# Design review: a minibinder against a DUF6593 domain-containing protein

The starting design is a helical minibinder of 73 residues, and its target is a DUF6593 domain-containing protein from Physalacriaceae. All structures and binding outcomes here are predicted, not measured.

Starting design: SRAAMRRRLNELAGIVRRYVSGEIGSIPFDTLLAIYEEVTALADALGDVAAWREFVKNYYKALRRFLRQLEAQ

Target sequence: MDFSLLESSLYNTVLVLPDGTPAYHIDTPFKLFGSSTRIKKITGATSSDMAVIQLNGWDASVVQVWGRDVCPHRANIFSASESWIGVDGQPYKWKQDMGDLYLVKNDGSHALVATYDRGSLGFFSKARLPKLTINPEGLAIADEIVATFIYMAQKRERRRRRNHV

Here is the predicted structure of the unmutated complex.
Amino acid sequence: MDFSLLESSLYNTVLVLPDGTPAYHIDTPFKLFGSSTRIKKITGATSSDMAVIQLNGWDASVVQVWGRDVCPHRANIFSASESWIGVDGQPYKWKQDMGDLYLVKNDGSHALVATYDRGSLGFFSKARLPKLTINPEGLAIADEIVATFIYMAQKRERRRRRNHV
Amino acid sequence: SRAAMRRRLNELAGIVRRYVSGEIGSIPFDTLLAIYEEVTALADALGDVAAWREFVKNYYKALRRFLRQLEAQ
Repeated sequence: MDFSLLESSLYNTVLVLPDGTPAYHIDTPFKLFGSSTRIKKITGATSSDMAVIQLNGWDASVVQVWGRDVCPHRANIFSASESWIGVDGQPYKWKQDMGDLYLVKNDGSHALVATYDRGSLGFFSKARLPKLTINPEGLAIADEIVATFIYMAQKRERRRRRNHV
Repeated sequence: SRAAMRRRLNELAGIVRRYVSGEIGSIPFDTLLAIYEEVTALADALGDVAAWREFVKNYYKALRRFLRQLEAQ
């Protein structure tokens, strides 16, 4: 299942299906310190409060989906990958490679569950919006994948901005 | 005809802009989806990345307005 981001901001955007149908609305009101992002799931003409992401600077981050804590964690301070247990009881891990994010089963299979493509803006190629692809293996936990993706991408963007003074 | 495709793209993008500005007060959801699909196809056929990117910005604003109107009911 493919979701395109209509706006490149990971704080304020809408994820749409290939036909333009809205699926998730990402909204982050202004705050002086830290951020609190809300994600609403859009089903037809219905909007439901799905997730909250809080990035609190030095405090522990919060990621909740349908009231369940799903905040990914590192195995140690040197790990760039972060993992959690999905609502289906299965282990998942976000990995980073050359600035790209992808999700695998955190078991012996390392099955690919989701990928993120930053898109293209070239003059000689078709423009493509940034795209999150969730493979069939991930569809049972799609809402958790979306929320943890936004969290991981927001964290990466904050780290990148601090390093590019 | 490329001129006809350009005129159609401008017409459809204009409807979305007028909805975003408030000149059009309401728009059916299925109409927004149909416009997105047709503008995307037209921009692709024309190879006009800039027109498509501008439309996507307005489509985002239109969806944001539409969803907020829906919640206000």

Binder helix 2 rests on the target's Asp19–Pro22 loop. Helix 3 spans a longer stretch, from target Ala127 and Leu129, across Leu6 and Val14, to Lys40, Ile42 and Ala45. Each step alters the baseline, meaning the best design so far, and is judged against it.

## Step 1: threonine in place of Tyr60

Binder Tyr60, in helix 3, lies against target Leu6, Glu7, Thr13 and Val14. The predicted effect of threonine on binding is strongly unfavorable, and tyrosine stays. Thr60 reaches only target Leu6 and Glu7, while binder Leu33, Val56 and Tyr59 also lose contacts. The short side chain probably cannot cover this patch.

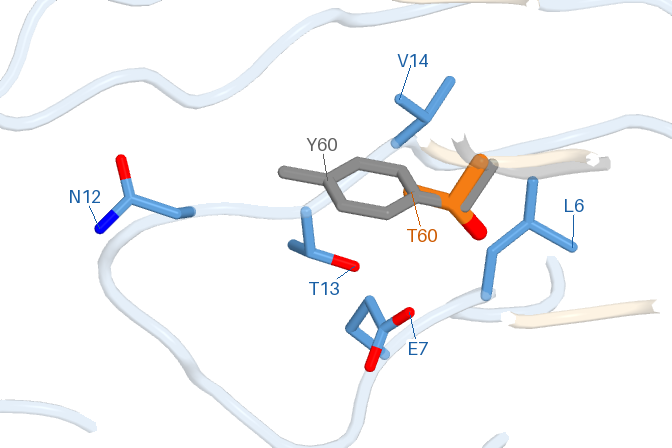
Threonine in place of Tyr60 beside target Leu6, Glu7, Thr13 and Val14, with the old side chain gray, the new one orange and target residues blue. These views use one predicted model apiece and draw its polar contacts as dashes; a bond that most other predictions lack is treated as absent in the text.

## Step 2: lysine in place of Arg53, isoleucine in place of Val56

In helix 3, Arg53 grazes target Ala127, and Val56 sits against target Leu6 and Leu129. Given both changes, predicted binding drops sharply, so neither is kept. The variant has no reliable placement on the target. Isoleucine may crowd the two leucines, but its effect cannot be separated from the lysine's.

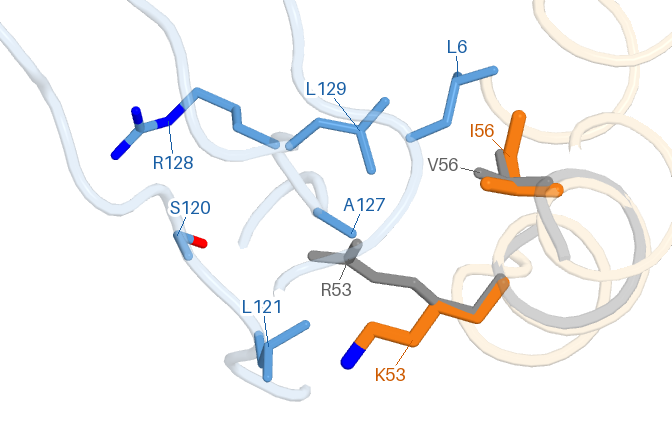
Lysine and isoleucine in place of Arg53 and Val56, overlaid on the baseline pose near target Leu6, Ala127 and Leu129.

## Step 3: methionine in place of Leu63, phenylalanine in place of Glu71

Further along helix 3, Leu63 touches target Pro22, while Glu71 forms a salt bridge with target Lys40 and a hydrogen bond to Ser47. In the prediction, the pair appears to compromise binding and is dropped. Met63 adds contact with target Val14, and binder Trp52 picks up target Arg128. Phe71 still touches target Ser47 but makes neither polar interaction, a loss that may outweigh the added packing.

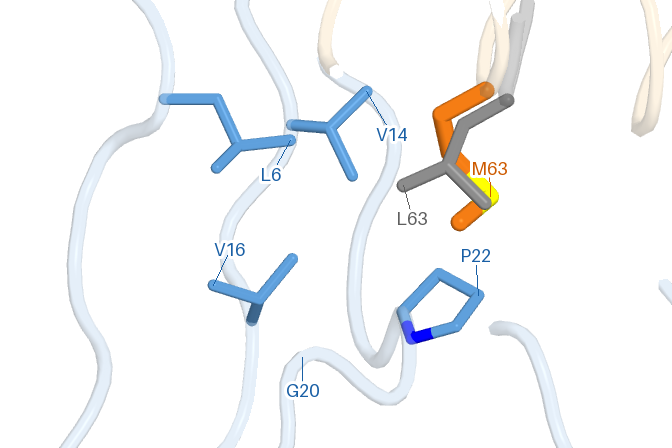
Methionine in place of Leu63, with target Val14, Val16 and Pro22.

## Step 4: isoleucine in place of Leu63

Binder Leu63, resting on target Pro22, now changes alone. With isoleucine, the target is expected to be bound better than by the baseline, and the change carries forward. Ile63 keeps target Pro22 and also reaches Val14. Branching nearer the backbone seems to fit the same nonpolar bulk more closely between them.

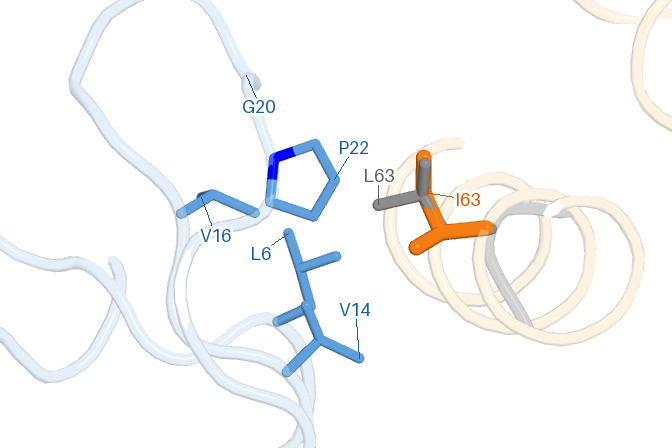
Isoleucine in place of Leu63, with target Val14, Val16 and Pro22.

## Step 5: leucine in place of Arg53, arginine in place of Leu67

In this baseline's helix 3, Arg53 contacts target Leu121, and Leu67 contacts target His25 and Ile42. The expectation is that these changes greatly weaken binding, and both are discarded. No dependable pose emerges. A charge set against the nonpolar target Ile42 is a plausible cause, though Leu53 may contribute.

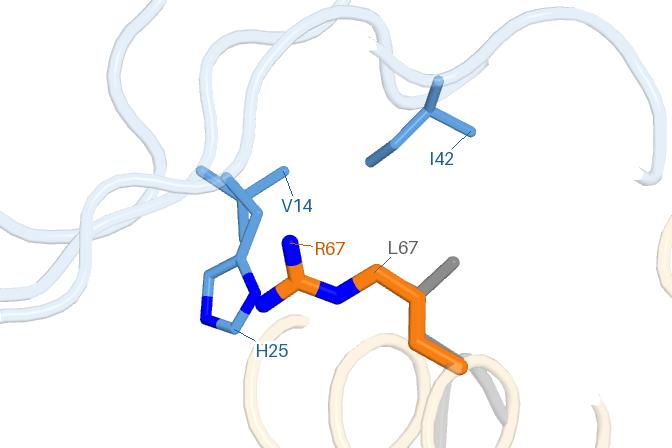
Arginine in place of Leu67, overlaid on the baseline pose near target Val14, His25 and Ile42.

## Step 6: methionine in place of Arg53

Only binder Arg53, beside target Leu121, changes here. Compared with the baseline, the variant shows essentially no change in predicted affinity, so arginine remains. Met53 only brushes target Ala127 and Leu129, which suggests that neither the arginine's charge nor its contact is essential.

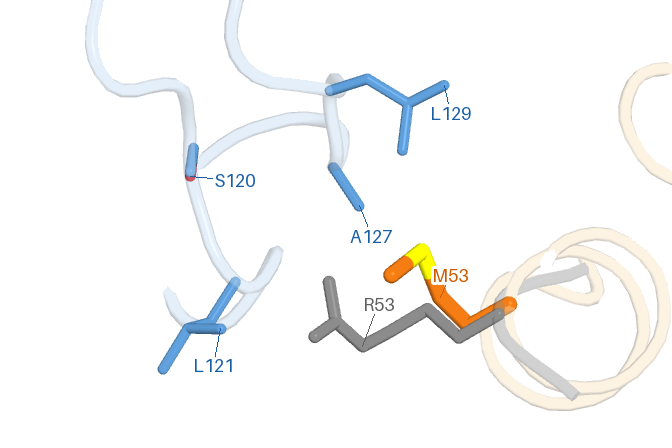
Methionine in place of Arg53, with target Leu121, Ala127 and Leu129.

## Step 7: lysine in place of Glu37, histidine in place of Tyr60

Glu37, in helix 2, lightly touches the similarly charged target Asp19. Binder Tyr60 covers target Leu6, Glu7, Thr13 and Val14, and in this baseline also hydrogen-bonds to the backbone of target Asn12. The computed effect on binding is about neutral, and the pair is not adopted.

Lys37 settles against target Asp19, His60 keeps the tyrosine's packing without its hydrogen bond, and binder Arg64 gains a salt bridge to target Asp27. Histidine may be an adequate ring here, or gains and losses may cancel.

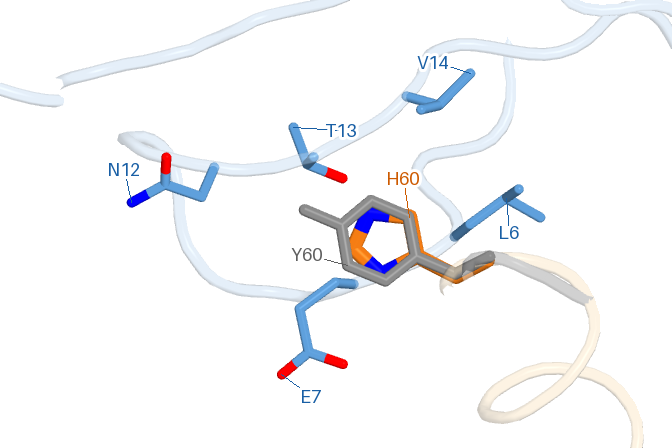
Histidine in place of Tyr60, with target Leu6, Glu7, Asn12, Thr13 and Val14.

## Step 8: asparagine in place of Tyr59

Tyr59, in helix 3, lies against target Leu6 and Gly20 and hydrogen-bonds to the glycine's backbone. Given asparagine, modelled binding falls steeply, and tyrosine is retained. The variant cannot be placed with confidence. Asparagine can form hydrogen bonds, but it is probably too short to make this one or replace the ring's packing.

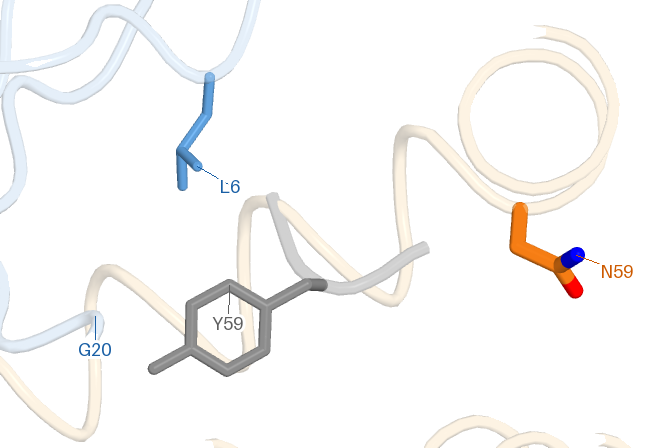
Asparagine in place of Tyr59, overlaid on the baseline pose near target Leu6 and Gly20.

## Step 9: alanine in place of Tyr36, arginine in place of Leu67

Tyr36, in helix 2, covers target Asp19 and Gly20, while binder Leu67 meets target His25 and Ile42. As modelled, the pair appears to compromise binding severely and is set aside. The pose is again uncertain. Both Arg67 variants fare badly, which casts suspicion on it, but neither isolates it, and losing the Tyr36 ring could also be costly.

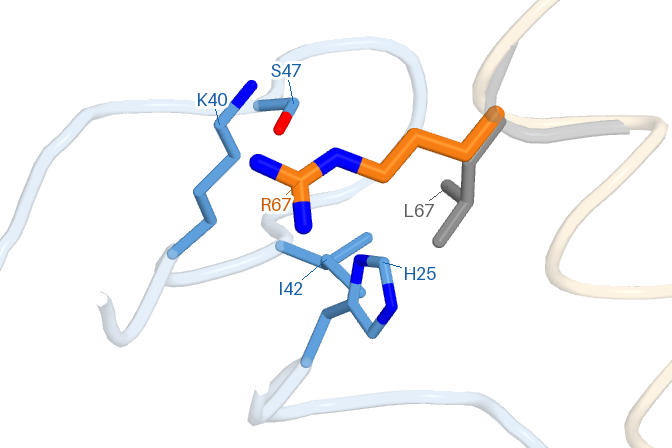
Arginine in place of Leu67, overlaid on the baseline pose near target His25, Lys40 and Ile42.

## Step 10: lysine in place of Glu37, tryptophan in place of Phe66

Binder Glu37 grazes target Asp19, and Phe66, in helix 3, has no consistent target contact. Following these changes, the target is predicted to be bound better, and both enter the baseline. Lys37 rests on target Asp19, while Trp66 just reaches target Gly44. Lysine should suit the acidic neighbor, and the larger ring may add some surface. Neither change is tested alone, so the gain belongs to the pair.

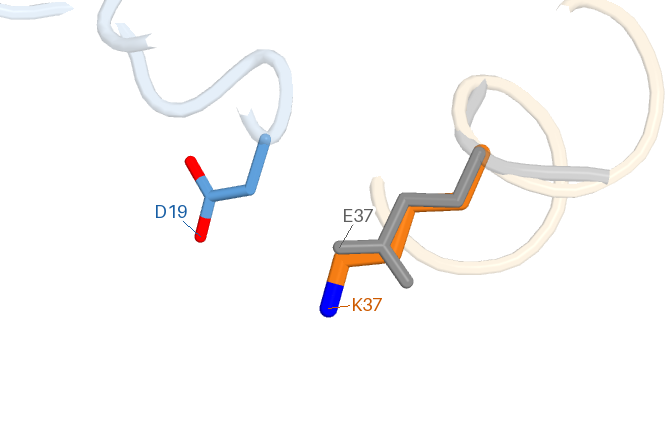
Lysine in place of Glu37, with target Asp19.

## Step 11: aspartate in place of Tyr36, leucine in place of Trp52

Binder Tyr36 lies on target Asp19 and Gly20, and Trp52, in helix 3, spans target Ala127, Arg128 and Leu129. The forecast is much weaker binding, so both rings stay.

The binder shifts, with Asp36 forming a salt bridge to target Lys126 and Leu52 meeting target Ser125. Some other contacts form, but binder Leu33 and Lys37 leave the target's Asp19–Pro22 loop. Removing two large rings and introducing an acid near target Asp19 probably undermines the original seating.

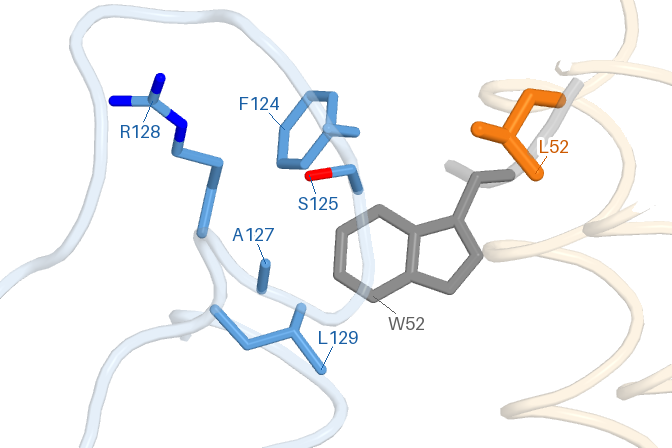
Leucine in place of Trp52, with target Ser125, Ala127, Arg128 and Leu129.

## Step 12: glutamate in place of Tyr60

Binder Tyr60 still contacts target Leu6, Glu7, Thr13, Val14 and the Asn12 backbone. Relative to the baseline, the glutamate variant shows a loss of predicted affinity and is not kept. Glu60 holds only target Leu6 and Val14. Binder Arg64 gains target Asn12 and His25, but binder Tyr59 and Glu71 lose some packing. Glutamate lacks the ring's broad face and may be repelled by target Glu7.

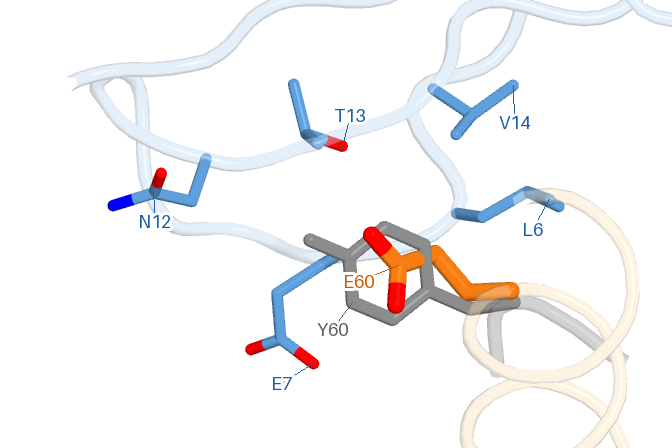
Glutamate in place of Tyr60, with target Leu6, Glu7, Asn12, Thr13 and Val14.

## Step 13: phenylalanine in place of Trp52

Binder Trp52 lies across target Ala127, Arg128 and Leu129. The computed effect of phenylalanine on binding is favorable, and it joins the baseline. Phe52 keeps target Ala127 and Leu129 but gives up Arg128, so the contacts alone do not explain the gain. A smaller, wholly nonpolar ring may simply fit more comfortably.

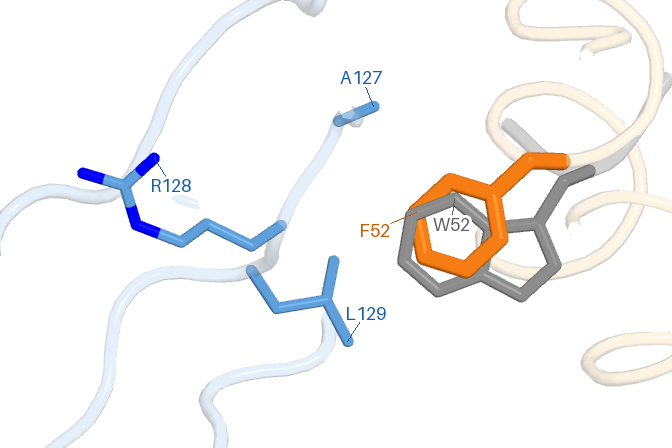
Phenylalanine in place of Trp52, with target Ala127, Arg128 and Leu129.

## Step 14: tyrosine in place of Phe52, alanine in place of Leu70

Binder Phe52 touches target Ala127 and Leu129, and Leu70, near the end of helix 3, touches target Ala45. With both changed, predicted binding drops, and the baseline stands. Tyr52 keeps the same partners, whereas Ala70 hardly reaches target Ala45. Binder Trp66 picks up that alanine, but binder Phe29, Leu67 and Glu71 lose contacts. The cost could lie in the lost leucine packing, a hydroxyl in nonpolar surroundings, or both.

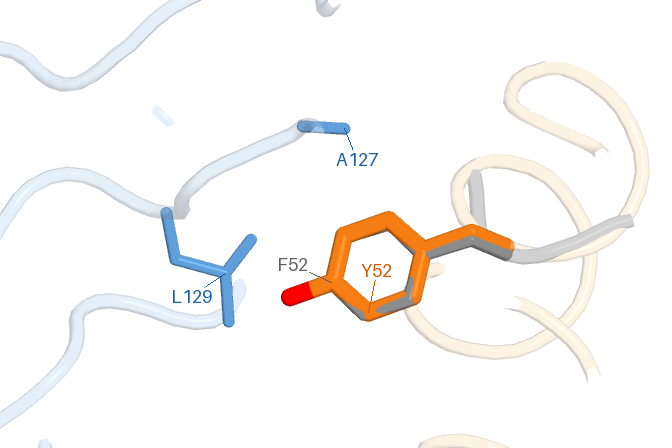
Tyrosine in place of Phe52, with target Ala127 and Leu129.

## Step 15: leucine in place of Phe29, valine in place of Leu33

In helix 2, Phe29 contacts target Thr21 and Pro22, and Leu33 contacts target Gly20 and Thr21. By the prediction, the pair appears to boost binding, and both carry forward. Leu29 touches only target Pro22, Val33 meets target Asp19 and Thr21, and binder Glu71 loses its packing against target Ser47. Smaller side chains may let the helix settle better on the loop, although the contacts give no clear explanation.

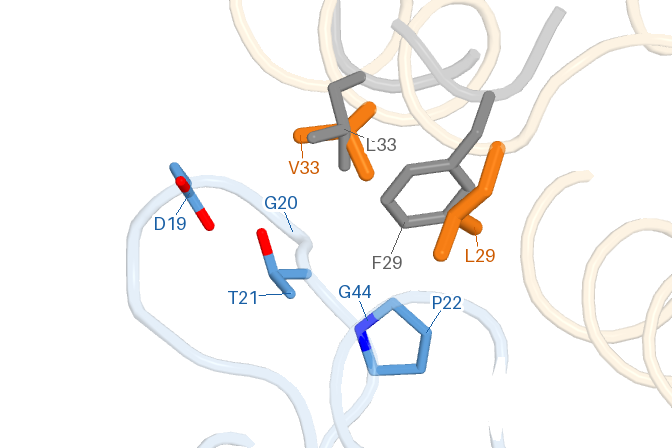
Leucine and valine in place of Phe29 and Leu33, with target Asp19, Gly20, Thr21 and Pro22.

## Step 16: lysine in place of Leu29

Binder Leu29 rests on target Pro22. With lysine, the target is expected to be bound about as well as by the baseline, so leucine stays. Lys29 keeps the proline contact and hydrogen-bonds to the backbone of target Gly44. Binder Val49 and Trp66 gain target Gly122 and Ile42, respectively. Lysine's hydrocarbon stem probably stands in for leucine, while the cost of partly burying its charge may offset the additions.

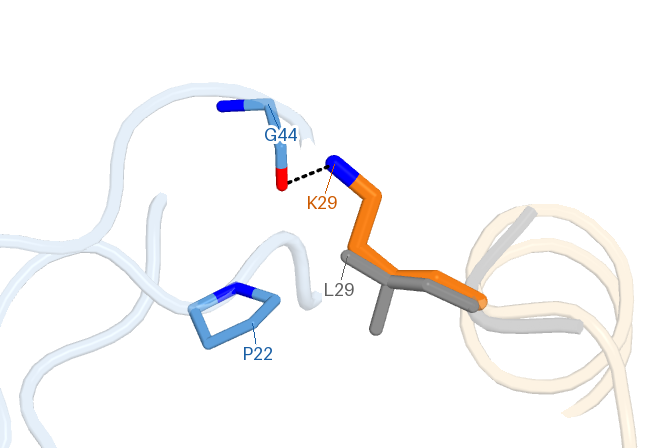
Lysine in place of Leu29, with target Pro22 and Gly44.

## The resulting design

The best design is the one from step 15, with Leu29, Val33, Lys37, Phe52, Ile63 and Trp66 as its changes from the start. It is predicted to bind far better than the starting design, through a confidently modelled interface.

Final sequence: SRAAMRRRLNELAGIVRRYVSGEIGSIPLDTLVAIYKEVTALADALGDVAAFREFVKNYYKAIRRWLRQLEAQ

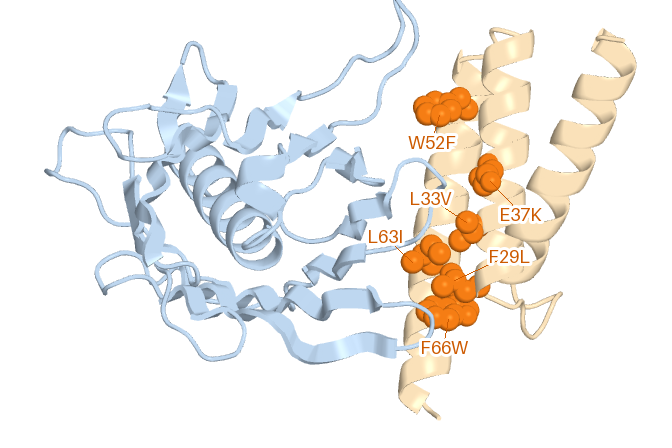
The whole final complex, with the target pale blue, the binder pale orange and the side chains that differ from the start as orange spheres.

## What this target wants from a binder

The predictions favor an aromatic center on helix 3. Binder Tyr59 and Tyr60 both meet target Leu6 and hydrogen-bond to the target backbone. Histidine at 60 is tolerated, at least alongside Lys37. Around this center, nonpolar shape seems to matter more than bulk: phenylalanine is favored at 52 against target Ala127 and Leu129, and isoleucine at 63 against target Val14 and Pro22.

On helix 2, the predictions favor the modestly sized Leu29 and Val33 together against the target's Asp19–Pro22 loop, with lysine also accepted at 29. Binder Lys37, facing target Asp19, is favored in combination with binder Trp66, which ends up against target Ala45. Binder Asp44 and Glu71 form salt bridges to target Lys126 and Lys40, respectively.

The predictions argue against asparagine at 59 and threonine or glutamate at 60. With less certainty, because these changes come only in pairs, they also discourage removing the rings at 36 and 52, adding a hydroxyl at 52, enlarging Val56, putting arginine at 67, trimming Leu70 and giving up the acid at 71.